Client: My target is an RNA-binding S4 domain-containing protein, with this sequence: MRVDKYLWCVRYYKTRNMVTEACRKNHITVNGQIAKPSREVFPMDKITFRKDQITYLITVLDIPQNRVGAKLVDIYRKDETPPETFAHLELLKLSKEHYRKSGTGRPTKKDRRDLDDLELGTDSTEL
The starting design is a 94-residue minibinder: GVVDIIKEMNRALKKFVTSGERKKYARITRRLMRELERERAKMKDEDLKEVIRYILKFTRQLLGLPDDTPLAELMQALDVVRHHMVYYIYLKAQ

Predicted starting complex, target first:
Amino acid sequence: MRVDKYLWCVRYYKTRNMVTEACRKNHITVNGQIAKPSREVFPMDKITFRKDQITYLITVLDIPQNRVGAKLVDIYRKDETPPETFAHLELLKLSKEHYRKSGTGRPTKKDRRDLDDLELGTDSTEL
Amino acid sequence: GVVDIIKEMNRALKKFVTSGERKKYARITRRLMRELERERAKMKDEDLKEVIRYILKFTRQLLGLPDDTPLAELMQALDVVRHHMVYYIYLKAQ
């Protein structure tokens, strides 16, 4: 899949033309190389792009057939942008979601333990 | 439950990669995959079902890697499976 279509499919850009414009400005790299809009991307490729004053780093996990629903984008890509880059944005998101309350799920204590158990392997699943 | 099967699969896959007993842990993992498929068939949440489909897809790809696959490549494939397992738990919590 072309990188311009891919970044649109995983919802970093609202339109494919916005990705094409980003490519023309040399804002997009694939595996460390400046990418033309037609550059093909494959599983495990690393894409770096600058958008809204943020430099994103993502890994391609799979290639979607069409534009992906917002809840499913993490199936196809892993966002590896350093967390400190997002610290300011996360604070703003949490403030906004706090006032709305709707559409925000918070992990339960059990869900957080399950995540920890999975990442640690065995330690927290041993009783 | 689905989360318990995922945890068991994670443990079996770590041993598949690290133990030298690939046949044993591939068999254990395939049994757990069939259990996970049965639980998926009962589910109504289409987003969670889709994540499970990708857990199964990437697990099948990992188990299908040649016996002489370098450890670094096996670990990378395992990390892809684990990414989707983590995402399942995150999405379920919403």
What does the site look like?

Consultant: It has two main patches. Binder helices 3 and 4 meet the target around Ile75, where the binder's His83, His84 and Tyr87 hydrogen-bond to target backbone. Binder helices 1 and 4 hold the target helix carrying Asp114, Leu115 and Leu118. All structures and binding outcomes here are predicted, and none is measured.

Client: The first candidate is Phe58Val, in binder helix 3. The phenylalanine only grazes target Leu61 and Asp62. What happens?

Consultant: It is a large predicted loss against the start, which remains the incumbent, our best design so far. The binder no longer has a reliable placement. Such light contacts hardly explain that, though the ring may support the binder's own fold.

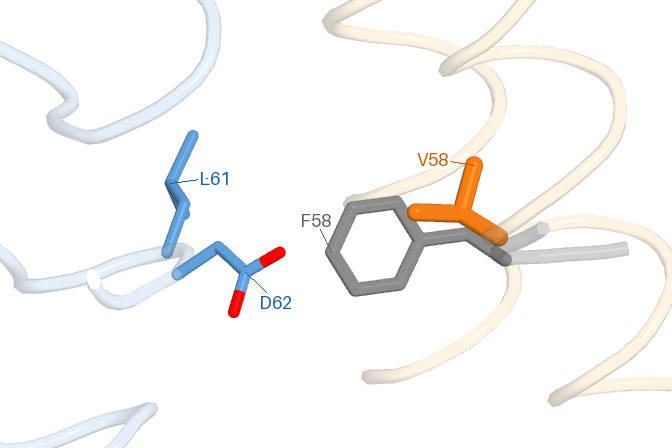
Phe58Val beside target Leu61 and Asp62, with the old side chain gray, the new one orange and target residues blue. In every panel, a dashed line is a polar contact in that particular model; only those that persist from model to model count as bonds in the text.

Client: What about His83Met, in helix 4? The histidine rests against target Leu61 and Lys78 and hydrogen-bonds to the Asp74 backbone.

Consultant: That comes out far behind in the prediction, with no dependable docking arrangement. Methionine offers bulk but cannot replace the ring's hydrogen bond, which probably helps position the helix.

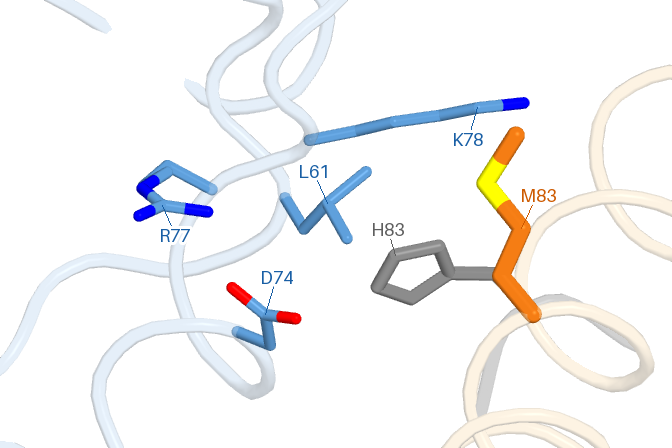
His83Met laid onto the earlier design's pose, with target Leu61, Asp74, Arg77 and Lys78.

Client: And Glu73Gln? This helix 4 glutamate makes no lasting contact with the target.

Consultant: It is a predicted gain and becomes the incumbent. Glutamine makes no lasting contact either, so the interface offers no direct explanation. Removing a negative charge might suit an acid-rich site.

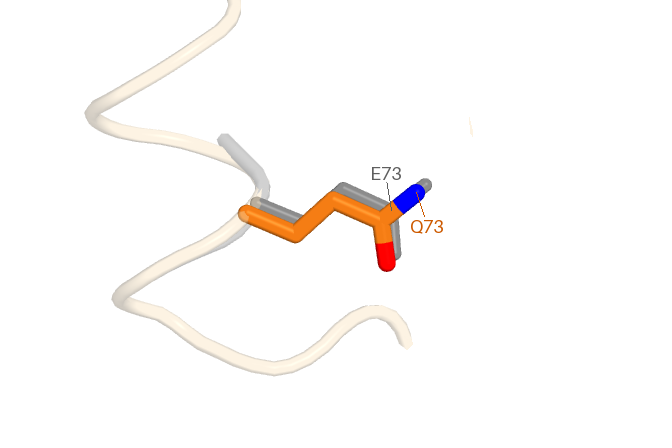
Glu73Gln, with no target residue near enough to draw.

Client: With Gln73 carried forward, how does Leu56Phe fare? The leucine, in helix 3, does not consistently reach the target.

Consultant: The calculation strongly disfavors it. Phenylalanine also stays off the target, so any cause is probably indirect, perhaps altered packing within this version of the binder.

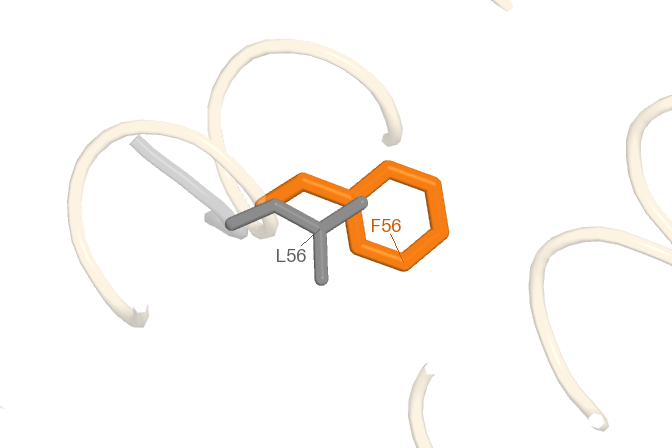
Leu56Phe, with no target residue within drawing range.

Client: Asp47, in binder helix 3, lies against target Lys71 and Leu72. What does Asp47Leu do?

Consultant: It brings a large predicted loss, and the binder's position becomes uncertain. A short, acidic side chain may suit the lysine's neighborhood or the local helix better than a hydrophobic one.

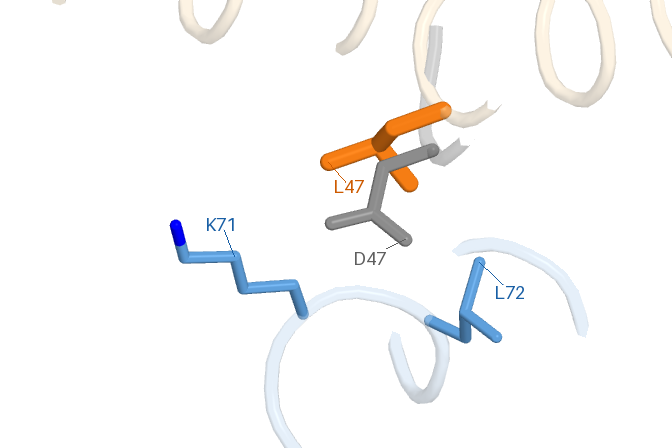
Asp47Leu beside target Lys71 and Leu72.

Client: How about Tyr90Arg, in helix 4, where the tyrosine just brushes target Leu115?

Consultant: This candidate comes out ahead in the prediction and is the new incumbent. Arg90 settles against Leu115, and binder Tyr87 adds contact with target Ile75. Arginine's flexible stem probably fits the leucine better, while its charge may complement the acidic helix.

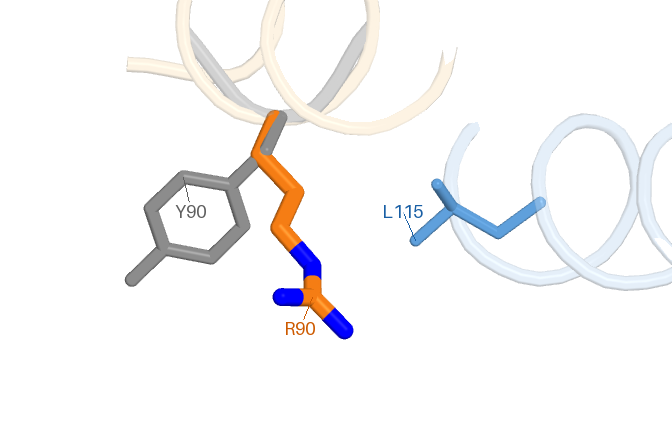
Tyr90Arg beside target Leu115.

Client: Suppose Leu56Phe returns, now on top of Glu73Gln+Tyr90Arg. The leucine still has no regular target partner.

Consultant: This time the prediction is level, and the incumbent stays. Phenylalanine again finds no partner. The contacts do not explain the difference, but a mutation's cost may depend on the surrounding sequence.

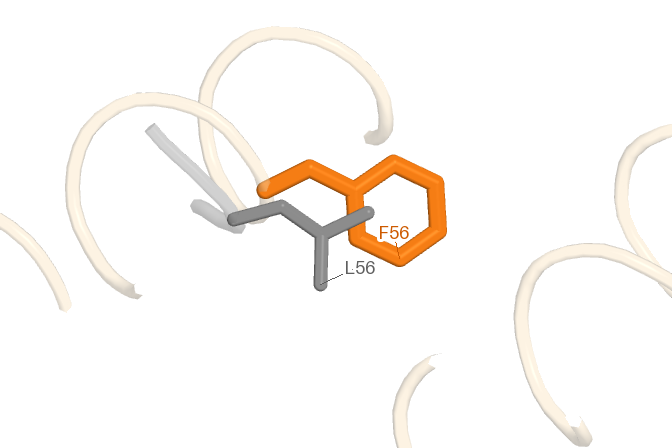
Leu56Phe in close-up, with no target residue close enough to show.

Client: What of Val86Ser? That helix 4 valine sits against target Leu115 and Leu118.

Consultant: There is essentially no predicted change, so valine remains. Serine only skims both leucines, which suggests that close packing from this position is dispensable.

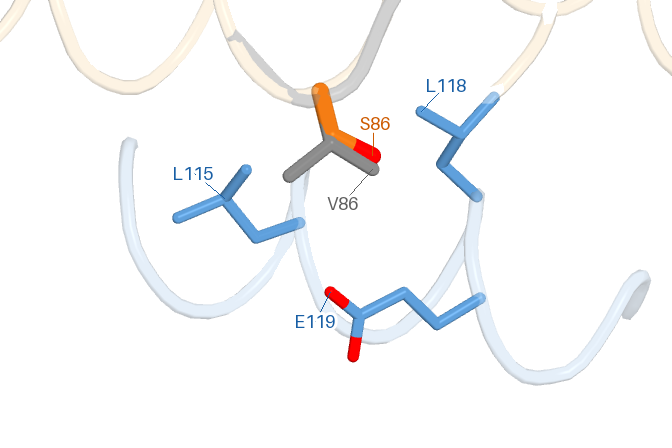
Val86Ser with target Leu115, Leu118 and Glu119.

Client: In helix 1, Ile6Leu replaces a residue in faint contact with target Leu118. How does it compare?

Consultant: It roughly ties in the prediction and is not kept. Leucine's contact is equally faint. Binder Lys14 gains a salt bridge to target Glu119, and binder Val86 trades target Leu118 for Leu120, apparently without net benefit.

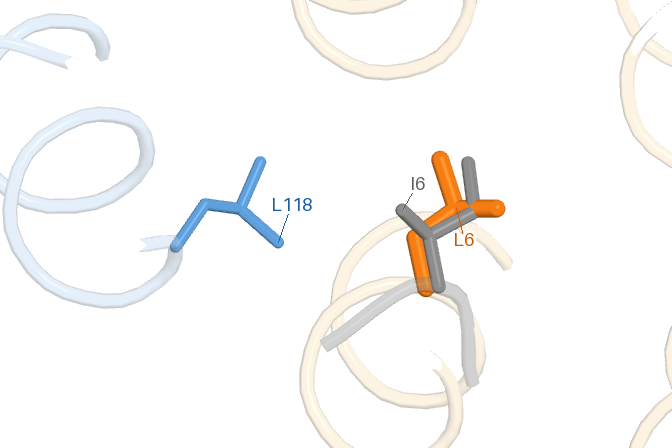
Ile6Leu beside target Leu118.

Client: And His83Ser? The histidine still meets target Leu61 and Lys78 and bonds to the Asp74 backbone.

Consultant: It is heavily disfavored by the calculation. Serine scarcely reaches Leu61 and Lys78, and the hydrogen bond is gone. With methionine also far behind, the position seems to need both size and a well-placed polar group.

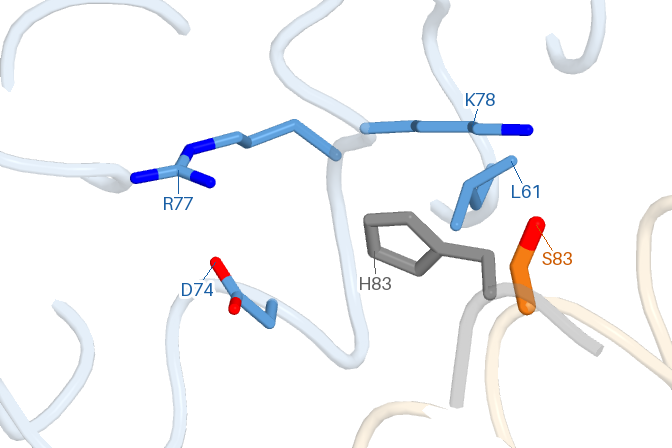
His83Ser with target Leu61, Asp74, Arg77 and Lys78.

Client: Leu91, in binder helix 4, has only a glancing contact with target Lys71. What follows from Leu91Gly?

Consultant: A large predicted loss. Glycine has no stable target contact. Binder Tyr54 gains a hydrogen bond to target Asp62, but binder Phe58 and Val86 lose their packing against target Asp62 and Leu118, respectively. Glycine's flexibility may loosen the helix and disturb both patches.

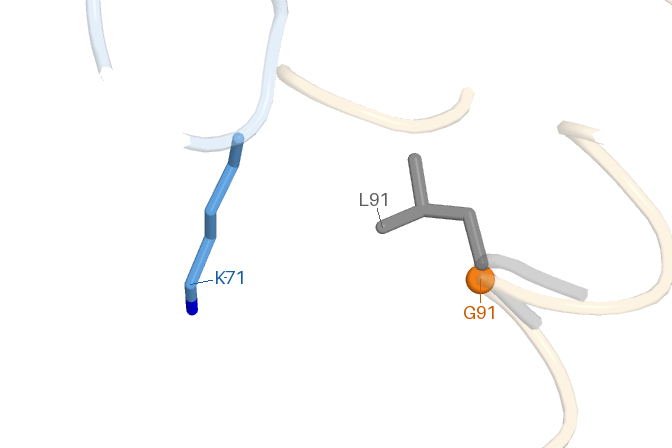
Leu91Gly beside target Lys71.

Client: Arg11, in binder helix 1, forms a salt bridge with target Asp123. What about Arg11Lys?

Consultant: The prediction hardly moves, and arginine stays. Lysine keeps the charge but holds no steady contact, so the bridge probably contributes little.

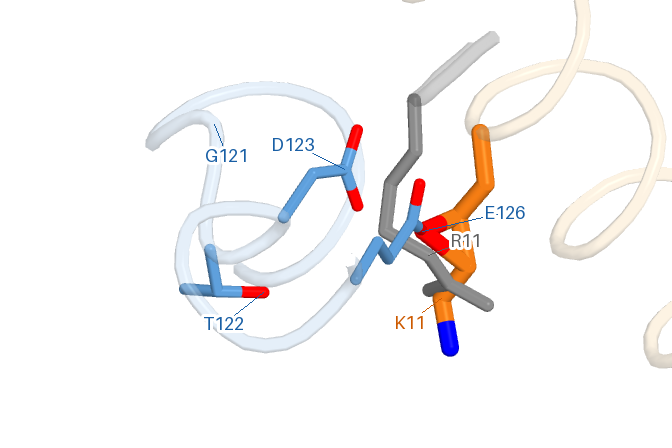
Arg11Lys with target Gly121, Thr122, Asp123 and Glu126.

Client: And Arg11Thr, which removes the charge facing target Asp123?

Consultant: Again the calculation has no real preference, leaving the incumbent in place. Threonine lies against target Ser124 instead. Both mutations suggest that pairing with the target's tail is optional.

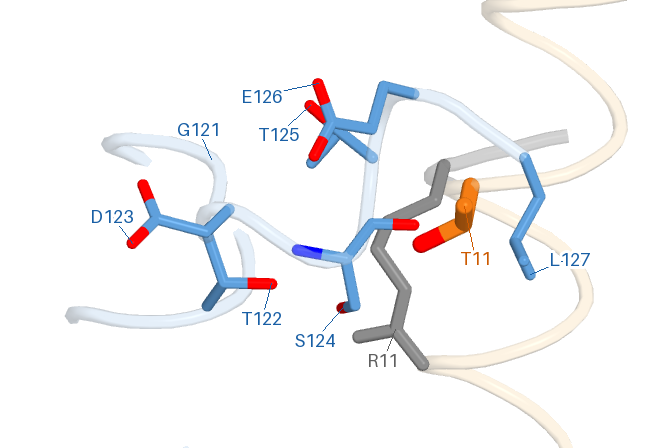
Arg11Thr with the target stretch from Gly121 to Leu127, including Asp123 and Ser124.

Client: Val51Thr changes a helix 3 residue that presses against target Ile75. How does that go?

Consultant: It falls far behind in the prediction, and no convincing complex emerges. Threonine has nearly valine's shape, with a hydroxyl replacing a methyl. The likely cost is burying that polar group against a hydrophobic side chain.

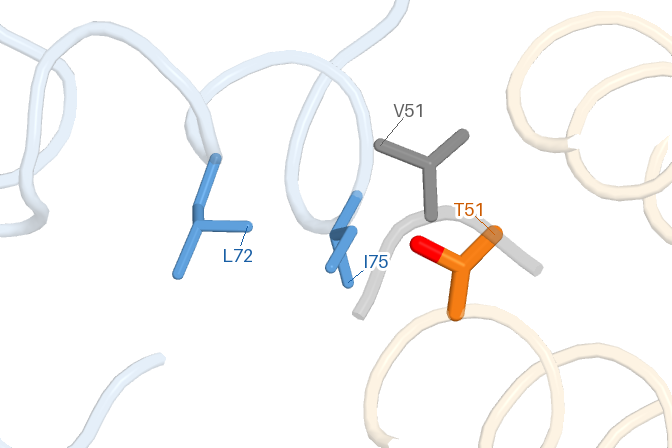
Val51Thr beside target Leu72 and Ile75.

Client: What does Asp47Gly do? In the incumbent, the aspartate leans on target Leu72.

Consultant: It is a predicted loss, though milder than leucine's. Glycine keeps only marginal contact with Leu72. Binder Arg90 gains a salt bridge to target Glu119, while binder Phe58 loses its packing with target Asp62. Aspartate may supply a mix of modest size and polarity that neither replacement offers.

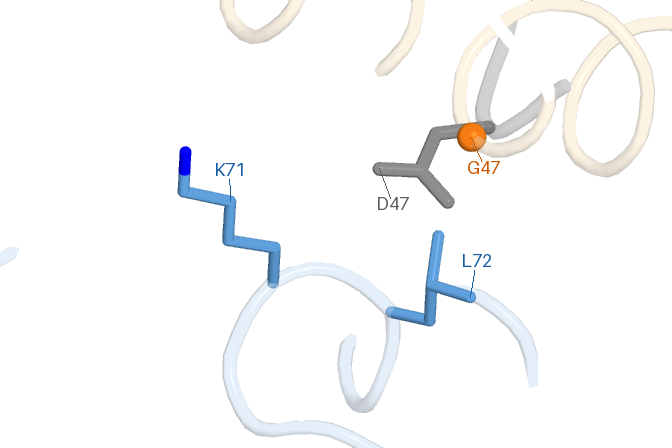
Asp47Gly beside target Lys71 and Leu72.

Client: Consider Tyr87Leu, in helix 4. The tyrosine hydrogen-bonds to the backbone of target Lys71 and contacts Asp74 and Ile75.

Consultant: The calculation favors it, so it joins Glu73Gln+Tyr90Arg in the incumbent. Leucine gives up the hydrogen bond but still nestles against Asp74 and Ile75. A more compact hydrophobic side chain may fit well enough to outweigh the lost bond.

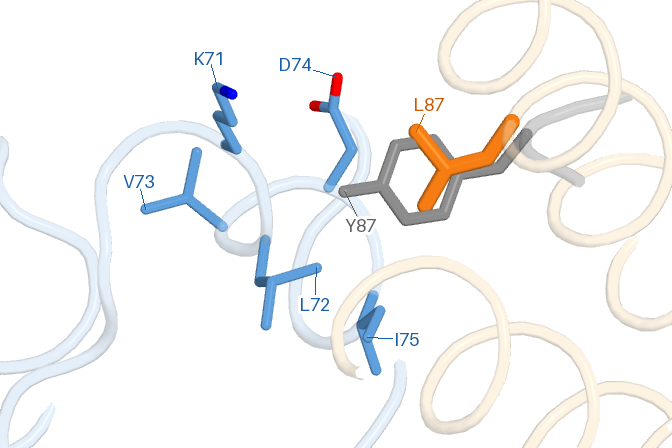
Tyr87Leu with target Lys71, Leu72, Val73, Asp74 and Ile75.

Client: How does Lys92Arg fare on that background? This helix 4 lysine has no persistent target contact.

Consultant: It comes out about even in the prediction and is not adopted. Arginine forms salt bridges with target Asp111 and Asp114 but also approaches target Lys110. Repulsion there may cancel the attraction.

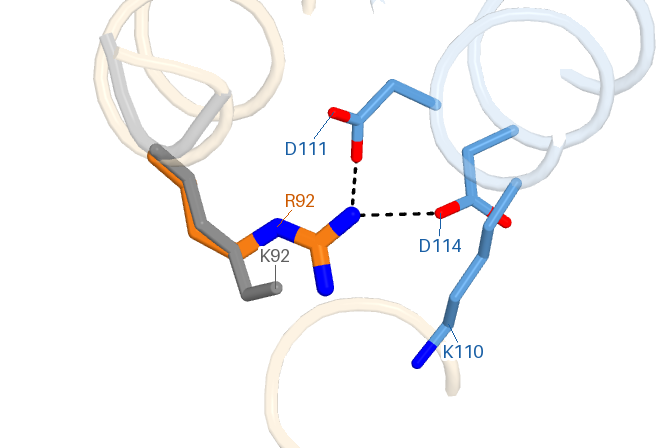
Lys92Arg with target Lys110, Asp111 and Asp114.

Client: And Val86Lys, where the valine now rests on target Leu118?

Consultant: No appreciable predicted change, so valine is retained. Lysine lies along target Leu115 and Glu119, forming a salt bridge with the latter. Together with serine, it suggests a tolerant position.

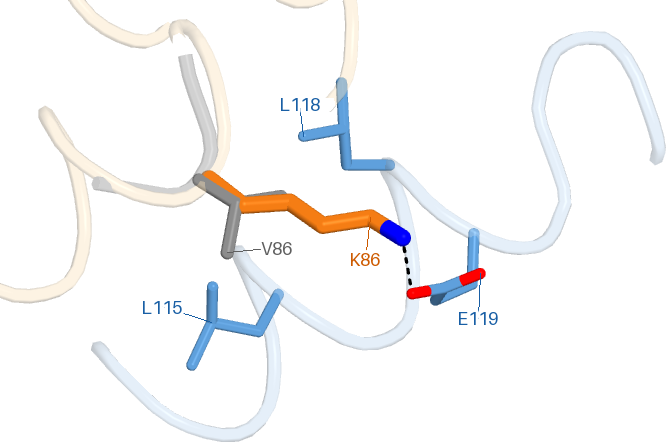
Val86Lys with target Leu115, Leu118 and Glu119.

Client: Asn10, in binder helix 1, also contacts target Leu118. What happens with Asn10Phe?

Consultant: The prediction is a draw, and the incumbent stands. Phenylalanine meets the same leucine, and binder Asp79 gains a salt bridge to target Lys78. Extra hydrophobic bulk seems to add little here.

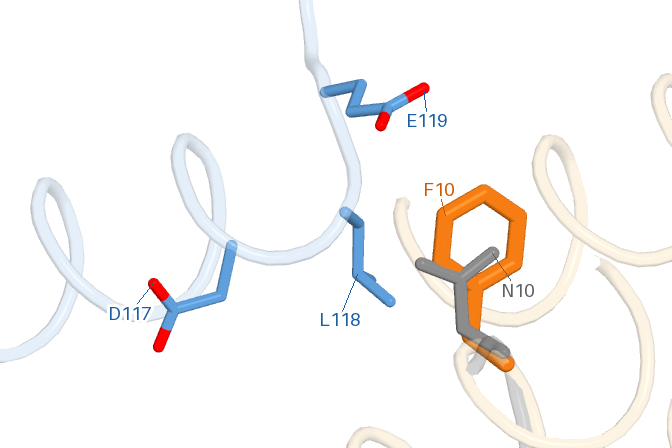
Asn10Phe with target Asp117, Leu118 and Glu119.

Client: Which design is best overall?

Consultant: Glu73Gln+Tyr87Leu+Tyr90Arg, a large predicted gain over the start, with a confidently modelled interface. Its sequence is: GVVDIIKEMNRALKKFVTSGERKKYARITRRLMRELERERAKMKDEDLKEVIRYILKFTRQLLGLPDDTPLAQLMQALDVVRHHMVLYIRLKAQ

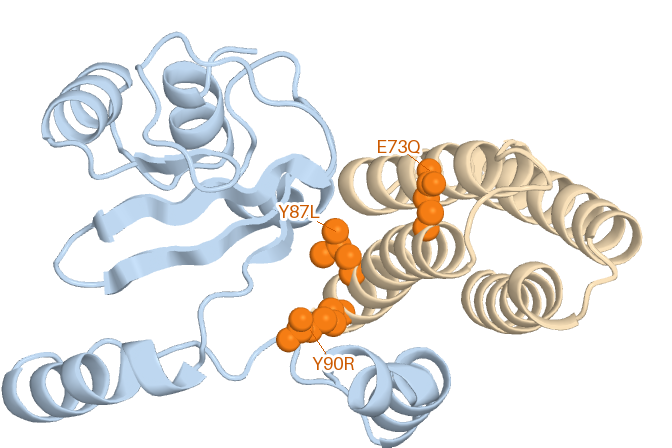
The whole final complex, with the target pale blue, the binder pale orange and the Glu73Gln+Tyr87Leu+Tyr90Arg side chains as orange spheres.

Client: So what does this target want from a binder?

Consultant: The predictions favor compact hydrophobic side chains against target Ile75, supplied by binder Val51 and Leu87. Beside them, they favor histidine at binder position 83, combining packing with a backbone hydrogen bond. Binder Tyr54 and His84 also contact Ile75, though no candidate tests them.

On the target's acidic helix, the calculation prefers arginine to tyrosine at binder position 90, against target Leu115. Binder Met85 and Ile89 cover target Leu118, and binder Lys7 pairs with target Asp114 and Asp117, all likewise untested. Binder positions 6, 10, 11, 86 and 92 tolerate the replacements tried, and an added salt bridge is no guarantee of a predicted gain. Away from the interface, glutamine is favored over glutamate at binder position 73.

In the binder, the predictions argue against making Val51 polar, replacing His83, or swapping Asp47 for leucine or glycine. They also disfavor shrinking Phe58 to valine or Leu91 to glycine, so a residue with little target contact is not necessarily free to change.